Questions about a nanobody against a bacterial DUF503 domain-containing protein

The target, a DUF503 domain-containing protein: MIIGVRTFDLYIPGCRSLKEKRFVVKSLRDKIRSRFNVSVAEVDHHDLWQRVKIAVVVVNTSADYTNGLLDKVLQIVESERRVNIIEIQTELL

The starting nanobody, numbered sequentially rather than by an antibody scheme: QVQLVESGGGLVQPGGSLRLSCAASGFTISDYSMGWYRQAPGKQRELVARFISDGDIRYADSVKGRFTISGDNAKNTVYLQMNSLKPEDTAVYYCNALPPYVRRGQESNMYWGQGTQVTVSS

Backbone model:
Amino acid sequence: MIIGVRTFDLYIPGCRSLKEKRFVVKSLRDKIRSRFNVSVAEVDHHDLWQRVKIAVVVVNTSADYTNGLLDKVLQIVESERRVNIIEIQTELL
Amino acid sequence: QVQLVESGGGLVQPGGSLRLSCAASGFTISDYSMGWYRQAPGKQRELVARFISDGDIRYADSVKGRFTISGDNAKNTVYLQMNSLKPEDTAVYYCNALPPYVRRGQESNMYWGQGTQVTVSS
């Protein structure tokens, strides 16, 4: 059993309310979940308007498949114009 | 050990050009997703340009058409050509690498250089 975890520490320039942040985060989460069978959660910076940390988690039997899927998730996050990536951490368990 | 060393920063007038270099050691740049970020005083670090895993290139909207990322595998070096520079491009510019593959029982993080200062002012 392989558990893949990738966290994205994100900056949201110009965001001026928690409501606006929630909309951006939901939009990004929905894009990821519509394409991949993964869990996505907000895991830090809940009270900051311009910061969010999201975690993407997948269970699989193949490290190669897991790495490939997490790379495609990364492409989605990098394409999201409303966010900037500050940090990424990846772990396979 | 992984090391990224940026160079080529400096003071330039608006409308000018600079070419930044990022010399990598301890790994081969073609095996990694390489990119450039920048951080202005009092602001968060932001993406400027990145090679992504499918061979495409991602640019921040604010730099599209003005900046070009490129690589030289023989020199193990990534470049950022910056044209038509504006005062708002003033920042510390960081080279960045993301490992292409993570093995079970390991973690990976983004690797960062120490940065090179770019100042655009008259």

Every structure and binding effect described here is a computed prediction, not a measurement.

Is a design with Glu107Asp and Asn109Asp predicted to be the better binder? In the binder's CDR3, Glu107 hydrogen-bonds to target Gln89 and lies against the like-charged target Glu91, while Asn109 grazes target Ile88 and Gln89. No, it is predicted worse, and no reliable pose emerges. Adding negative charge near an acidic target residue may be unfavorable.

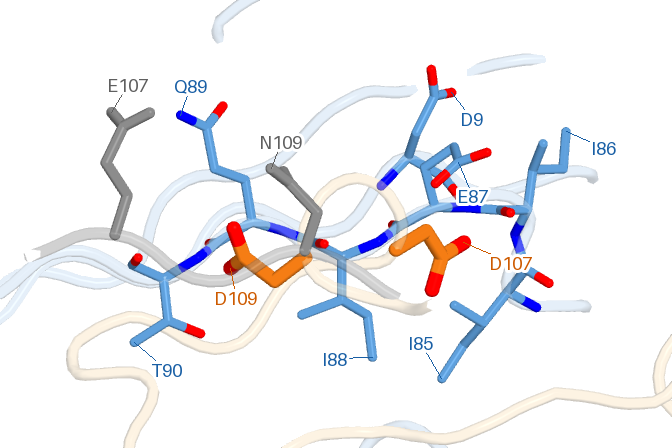
Glu107Asp and Asn109Asp laid onto the earlier pose near target Ile88 and Gln89, with old side chains gray, new ones orange and target residues blue. Throughout, dashed lines are the polar contacts of just the one model drawn; the text counts only contacts that most of the models share.

Would Asp54Glu and Arg104Tyr be worth keeping? Asp54 in CDR2 brushes target Gln75; Arg104 in CDR3 hydrogen-bonds to the backbone of target Met1 and rests on Ile2 and Leu93. No, predicted binding declines sharply. The pose is too uncertain to show which mutation is responsible.

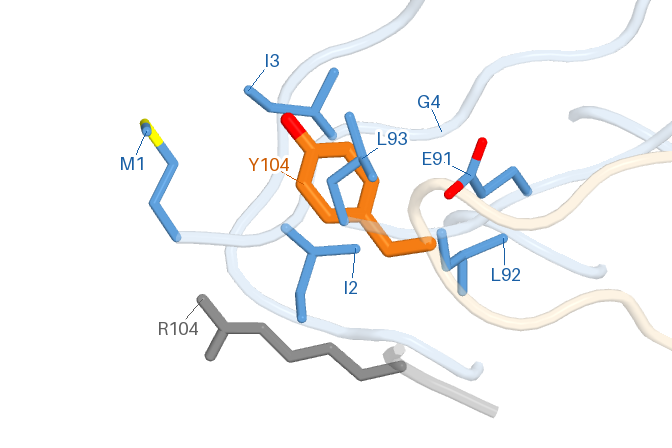
Arg104Tyr laid onto the earlier pose near target Met1, Ile2 and Leu93.

How would Tyr101Ser and Gln106Asn change engagement with the target? In CDR3, Tyr101 lies against target Asp64 and Asn67, hydrogen-bonding to the former, and Gln106 pairs backbones with target Leu92. They are predicted to weaken it. The placement is unreliable, but serine probably cannot cover the helix as the ring does.

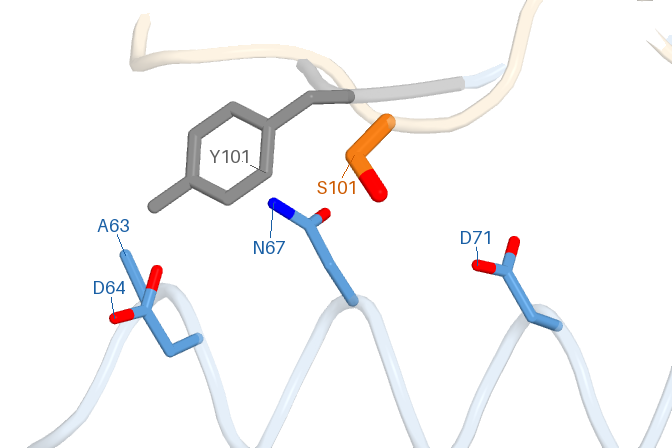
Tyr101Ser beside target Asp64 and Asn67.

Is a design with Arg50Ile, Tyr101Ile and Arg104Lys predicted to bind less well? Arg50 in CDR2 forms a salt bridge with target Glu78, Tyr101 covers target Asp64 and Asn67, and Arg104 reaches both ends of the target chain. Yes, it is expected to bind less well, with no dependable pose. Isoleucine can replace neither a charge nor a hydroxyl, which may contribute. The starting nanobody remains the working design.

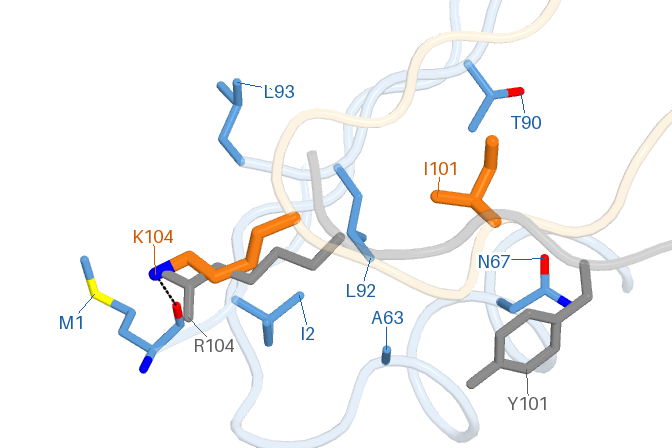
Tyr101Ile and Arg104Lys near target Ile2, Asn67 and Leu93.

With Asn109Tyr, is the binder expected to become less sticky toward the target? Asn109 only skims target Ile88 and Gln89. No, it is predicted to become stickier. Tyr109 settles against target Gln89, probably because its broad ring covers strand surface that asparagine hardly reaches. The mutation joins the working design.

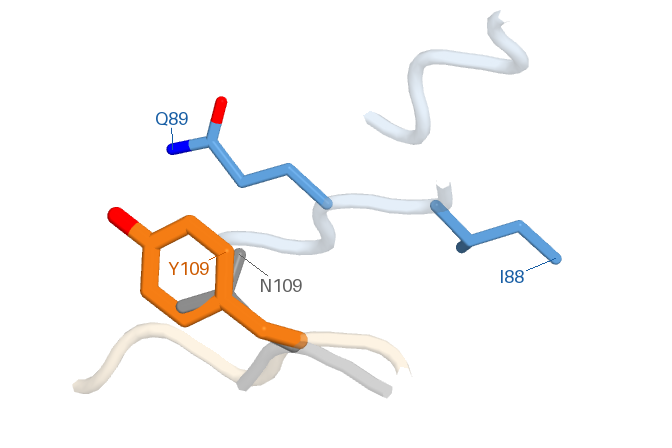
Asn109Tyr beside target Ile88 and Gln89.

Are Tyr101His, Glu107Asp and Tyr109Val predicted to make a better binder? Tyr101 contacts target Asp64 and Asn67, Glu107 sits against target Glu91, and Tyr109 against target Gln89. No, the prediction is worse. Asp107 and Val109 keep those neighbors, but His101 retains only Asn67. Losing the hydrogen bond to Asp64 or the ring at 109 could explain the decline.

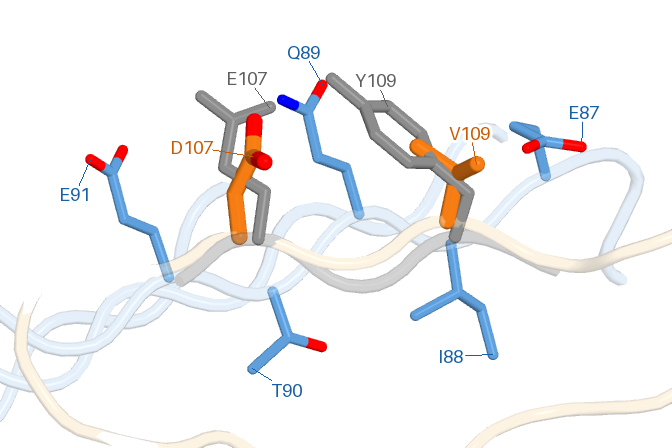
Glu107Asp and Tyr109Val along target Gln89 and Glu91.

If Asp54Ser and Gly105Asn were adopted, would modelled binding benefit? Asp54 has slight contact with target Gln75, and Gly105 in CDR3 bonds to the backbone of target Leu92. Not especially; predicted binding barely changes, so neither is kept. Both contacts survive, plausibly because neither depends much on the side chain, although Arg50 loses its salt bridge to target Glu78 and Arg104 leaves target Leu93.

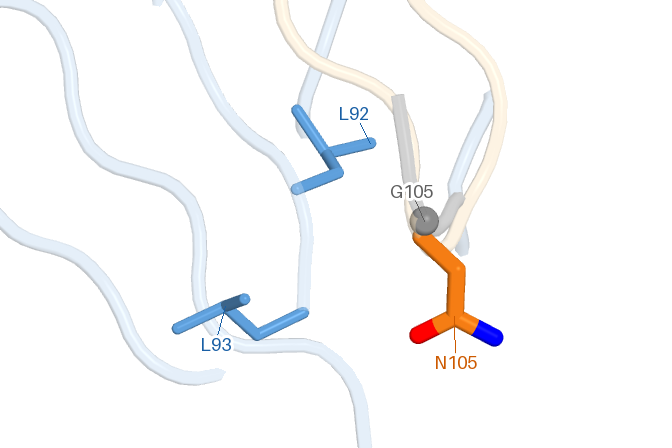
Gly105Asn beside target Leu92 and Leu93.

What would Arg104Pro and Glu107Val do to engagement? Arg104 touches target Met1, Ile2 and Leu93, while Glu107 crowds target Glu91. They strengthen it in the model, and both enter the working design. Pro104 nestles against target Ile2 and Ala63, Val107 lies on target Gln89 and Glu91, and framework Tyr37 gains a hydrogen bond to target Glu78. Valine suits a strand and removes a charge repulsion, while proline may steady the loop; their shares cannot be separated.

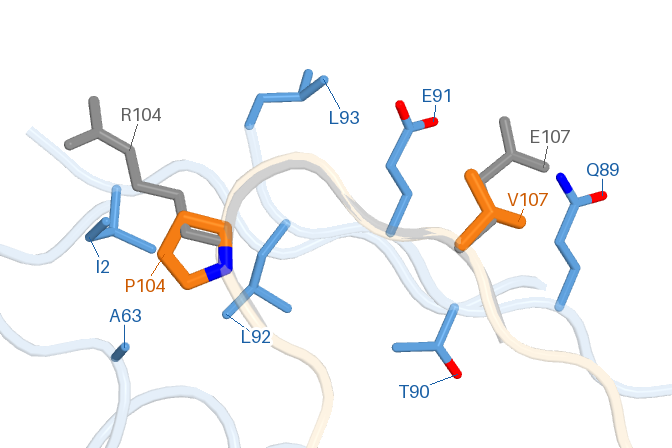
Arg104Pro and Glu107Val among target Ile2, Ala63, Gln89 and Glu91.

Are Ser53Thr and Ser108Asn expected to leave the binder holding less well than the working design? Ser53 in CDR2 brushes target Asp71, and Ser108 in CDR3 pairs backbones with target Thr90. Yes, far less well, by prediction. Asn108 keeps the pairing, but Thr53 has no lasting contact and framework Trp112 loses its hydrogen bond to the backbone of target Ile86. These shifts hardly explain so large a drop.

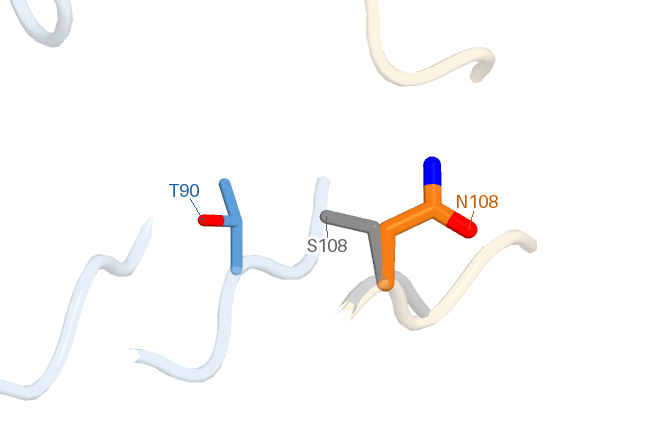
Ser108Asn beside target Thr90.

Do Ile52Arg, Pro100Ile and Met110Leu make the modelled binder less sticky? Ile52 in CDR2 grazes target Gln75; in CDR3, Pro100 grazes target Asn67, and Met110 both rests on target Ile88 and bonds to its backbone. No, it is predicted to be much stickier, and all three are carried forward. Arg52 forms a salt bridge with target Asp71, while Ile100 and Leu110 keep the earlier contacts. Binder Arg58 and Leu47 now engage target Glu78, though binder Asp56 comes close to the like-charged Asp71. Positive charge facing this acidic helix is a likely contributor.

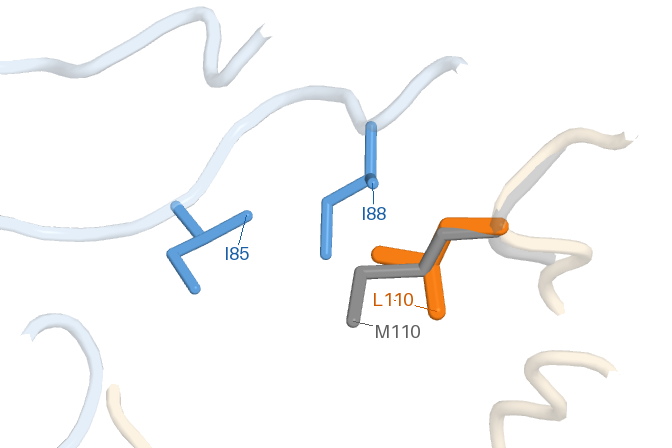
Met110Leu beside target Ile85 and Ile88.

Is the design with Tyr109Trp and Leu110Tyr computed to be the better binder? Tyr109 rests on target Gln89, and Leu110 on target Ile88. No, it is predicted far worse. Trp109 still meets Gln89 and Tyr110 spreads onto target Ile85 and Glu87, but binder Leu47 leaves target Glu78. The bulkier pair may disturb how the nanobody sits.

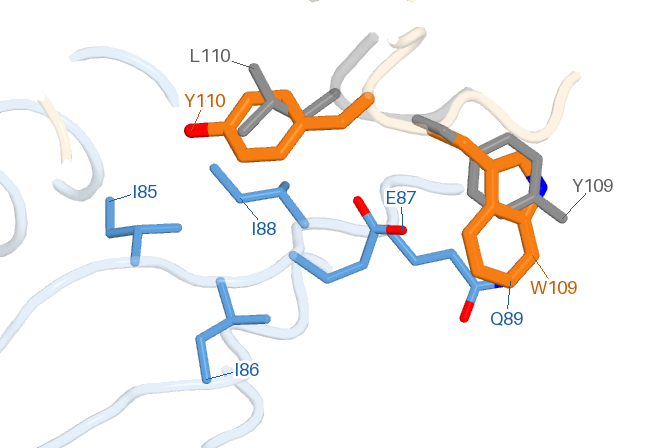
Tyr109Trp and Leu110Tyr along target Ile85 to Gln89.

Would Asp56Pro, Leu98Arg and Val102Thr be worth adopting? Asp56 in CDR2 hydrogen-bonds to target Gln75 near Asp71. In CDR3, Leu98 leans on target Ile88, and Val102 on target Thr90 and Leu92, its backbone bonding to target Asn67. No, computed binding falls steeply. Pro56 loses steady contact, Thr102 keeps valine's partners, and Arg98 adds a salt bridge to target Glu78, from which binder Tyr37 and Leu47 withdraw. Putting polar groups on nonpolar surface may cost more than the bridge returns.

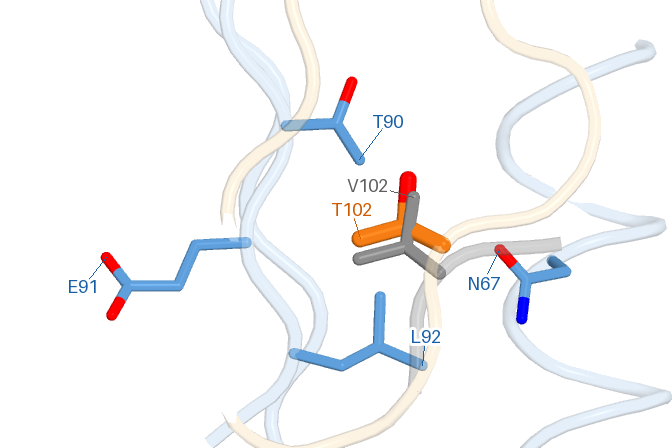
Val102Thr beside target Asn67, Thr90 and Leu92.

How does Leu98Arg alone affect engagement? Leu98 makes a hydrophobic contact with target Ile88. The mutation is predicted to weaken engagement greatly. Arg98 trades Ile88 for target Leu74 and a salt bridge with Glu78, while binder Leu47 leaves Glu78 and Arg58 leaves target Gln75. This spot seems to need a nonpolar side chain, and Glu78 already has arginine partners.

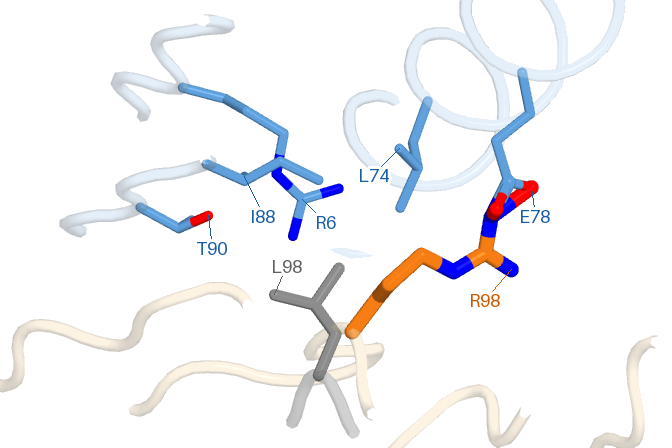
Leu98Arg among target Leu74, Glu78 and Ile88.

Is the Asp31Ser design predicted to bind less well? Asp31 in CDR1 has no consistent contact with the target. No, it is expected to bind about as well, and the working design stays unchanged. Ser31 is equally detached, which probably explains the indifference.

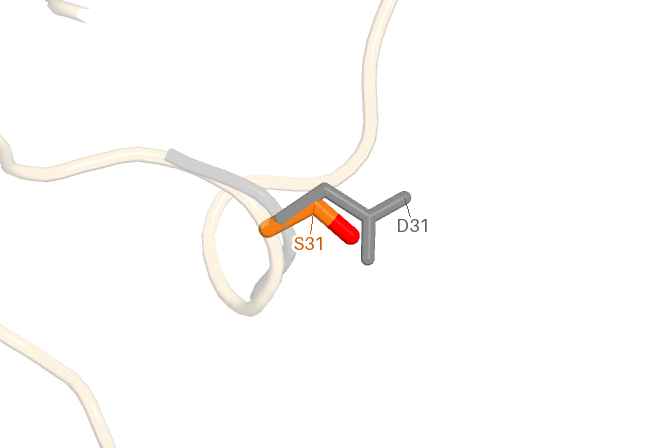
Asp31Ser, with no target residue close enough to draw.

With Arg52Lys, Arg58Glu and Leu110Ile, is the binder expected to be less sticky? Arg52 pairs with target Asp71, Arg58 pairs with target Glu78 and touches Gln75, and Leu110 sits on target Ile88. Yes, much less sticky in the prediction. Lys52 and Glu58 both lose steady contact, while Ile110 keeps Ile88 and adds target Glu87. Binder Ser53 gains a hydrogen bond to Asp71, probably a poor substitute for the lost salt bridges.

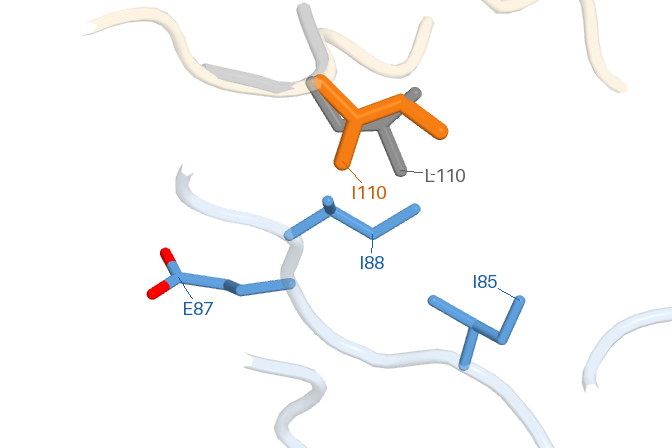
Leu110Ile beside target Ile85, Glu87 and Ile88.

Is Gly105Pro predicted to give a better binder? Gly105 hydrogen-bonds to target Leu92, backbone to backbone. No, it is predicted worse. Pro105 scarcely reaches Leu92, although binder Pro104 now leans on target Leu92 and Leu93. Proline lacks a backbone NH and restricts the loop's shape, which likely breaks a pairing that asparagine preserved.

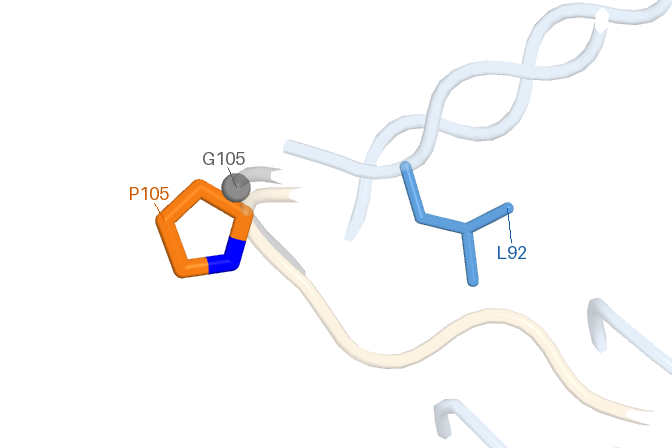
Gly105Pro beside target Leu92.

Would the reversion Leu110Met be worth keeping? Leu110 lies on target Ile88 and bonds to its backbone. No, predicted binding declines. Met110 keeps both contacts and extends to target Ile85 and Glu87, but the hydrogen bonds from binder Tyr37 to target Glu78 and from Trp112 to target Ile86 disappear. Compact leucine seems to fit better, suggesting it contributed to the earlier three-mutation gain.

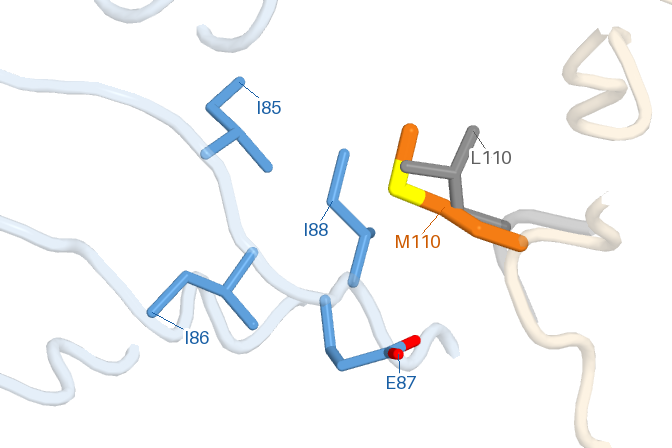
Leu110Met along target Ile85 to Ile88.

How would Ile57Thr, Arg58Asn and Leu110Met together change engagement? Ile57 in CDR2 has no stable contact, Arg58 engages target Gln75 and Glu78, and Leu110 covers target Ile88. They are predicted to weaken it greatly. Thr57 stays detached, Asn58 only brushes Glu78, and Met110 adds target Glu87 as Trp112 again loses its bond. Binder Arg52 picks up a salt bridge to Glu78, but losing Arg58 probably compounds the cost of methionine.

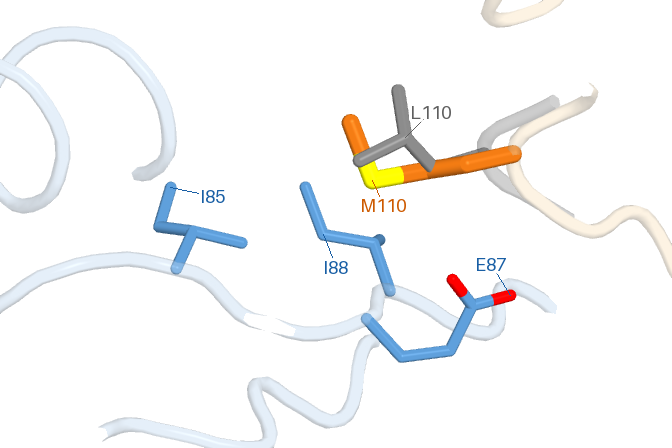
Leu110Met beside target Ile85, Glu87 and Ile88.

The best design overall carries Ile52Arg, Pro100Ile, Arg104Pro, Glu107Val, Asn109Tyr and Met110Leu. It has a confidently modelled interface and is predicted to bind far better than the starting nanobody.

Its sequence: QVQLVESGGGLVQPGGSLRLSCAASGFTISDYSMGWYRQAPGKQRELVARFRSDGDIRYADSVKGRFTISGDNAKNTVYLQMNSLKPEDTAVYYCNALPIYVRPGQVSYLYWGQGTQVTVSS

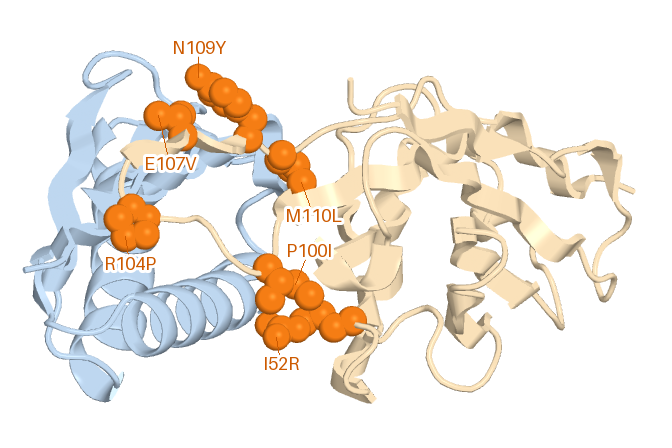
The final complex, with the target pale blue, the binder pale orange and side chains that differ from the start as orange spheres.

What does this target want from a binder? The predictions favor a CDR3 that runs alongside the target strand, with the backbones of binder residues 105, 106, 108 and 110 bonded to target Leu92, Thr90 and Ile88. They favor nonpolar side chains there, especially leucines at 98 and 110 against Ile88, plus tyrosine at 109 over Gln89. Pro104 and Val107 are favored as a pair. Tyr101, Val102 and Ser108 look worth preserving, though none was changed alone.

On the target's helix, the predictions favor binder arginines, with Arg52 facing Asp71 and Arg50 and Arg58 facing Glu78, supported by framework Tyr37 and Leu47. They disfavor arginine at 98, proline at 105, methionine at 110 and, on the evidence of combined mutations, acids at 107 and 109, larger rings at 109 and 110, and giving up Arg58. Extra contacts or salt bridges tend not to help predicted binding when established ones are lost in exchange.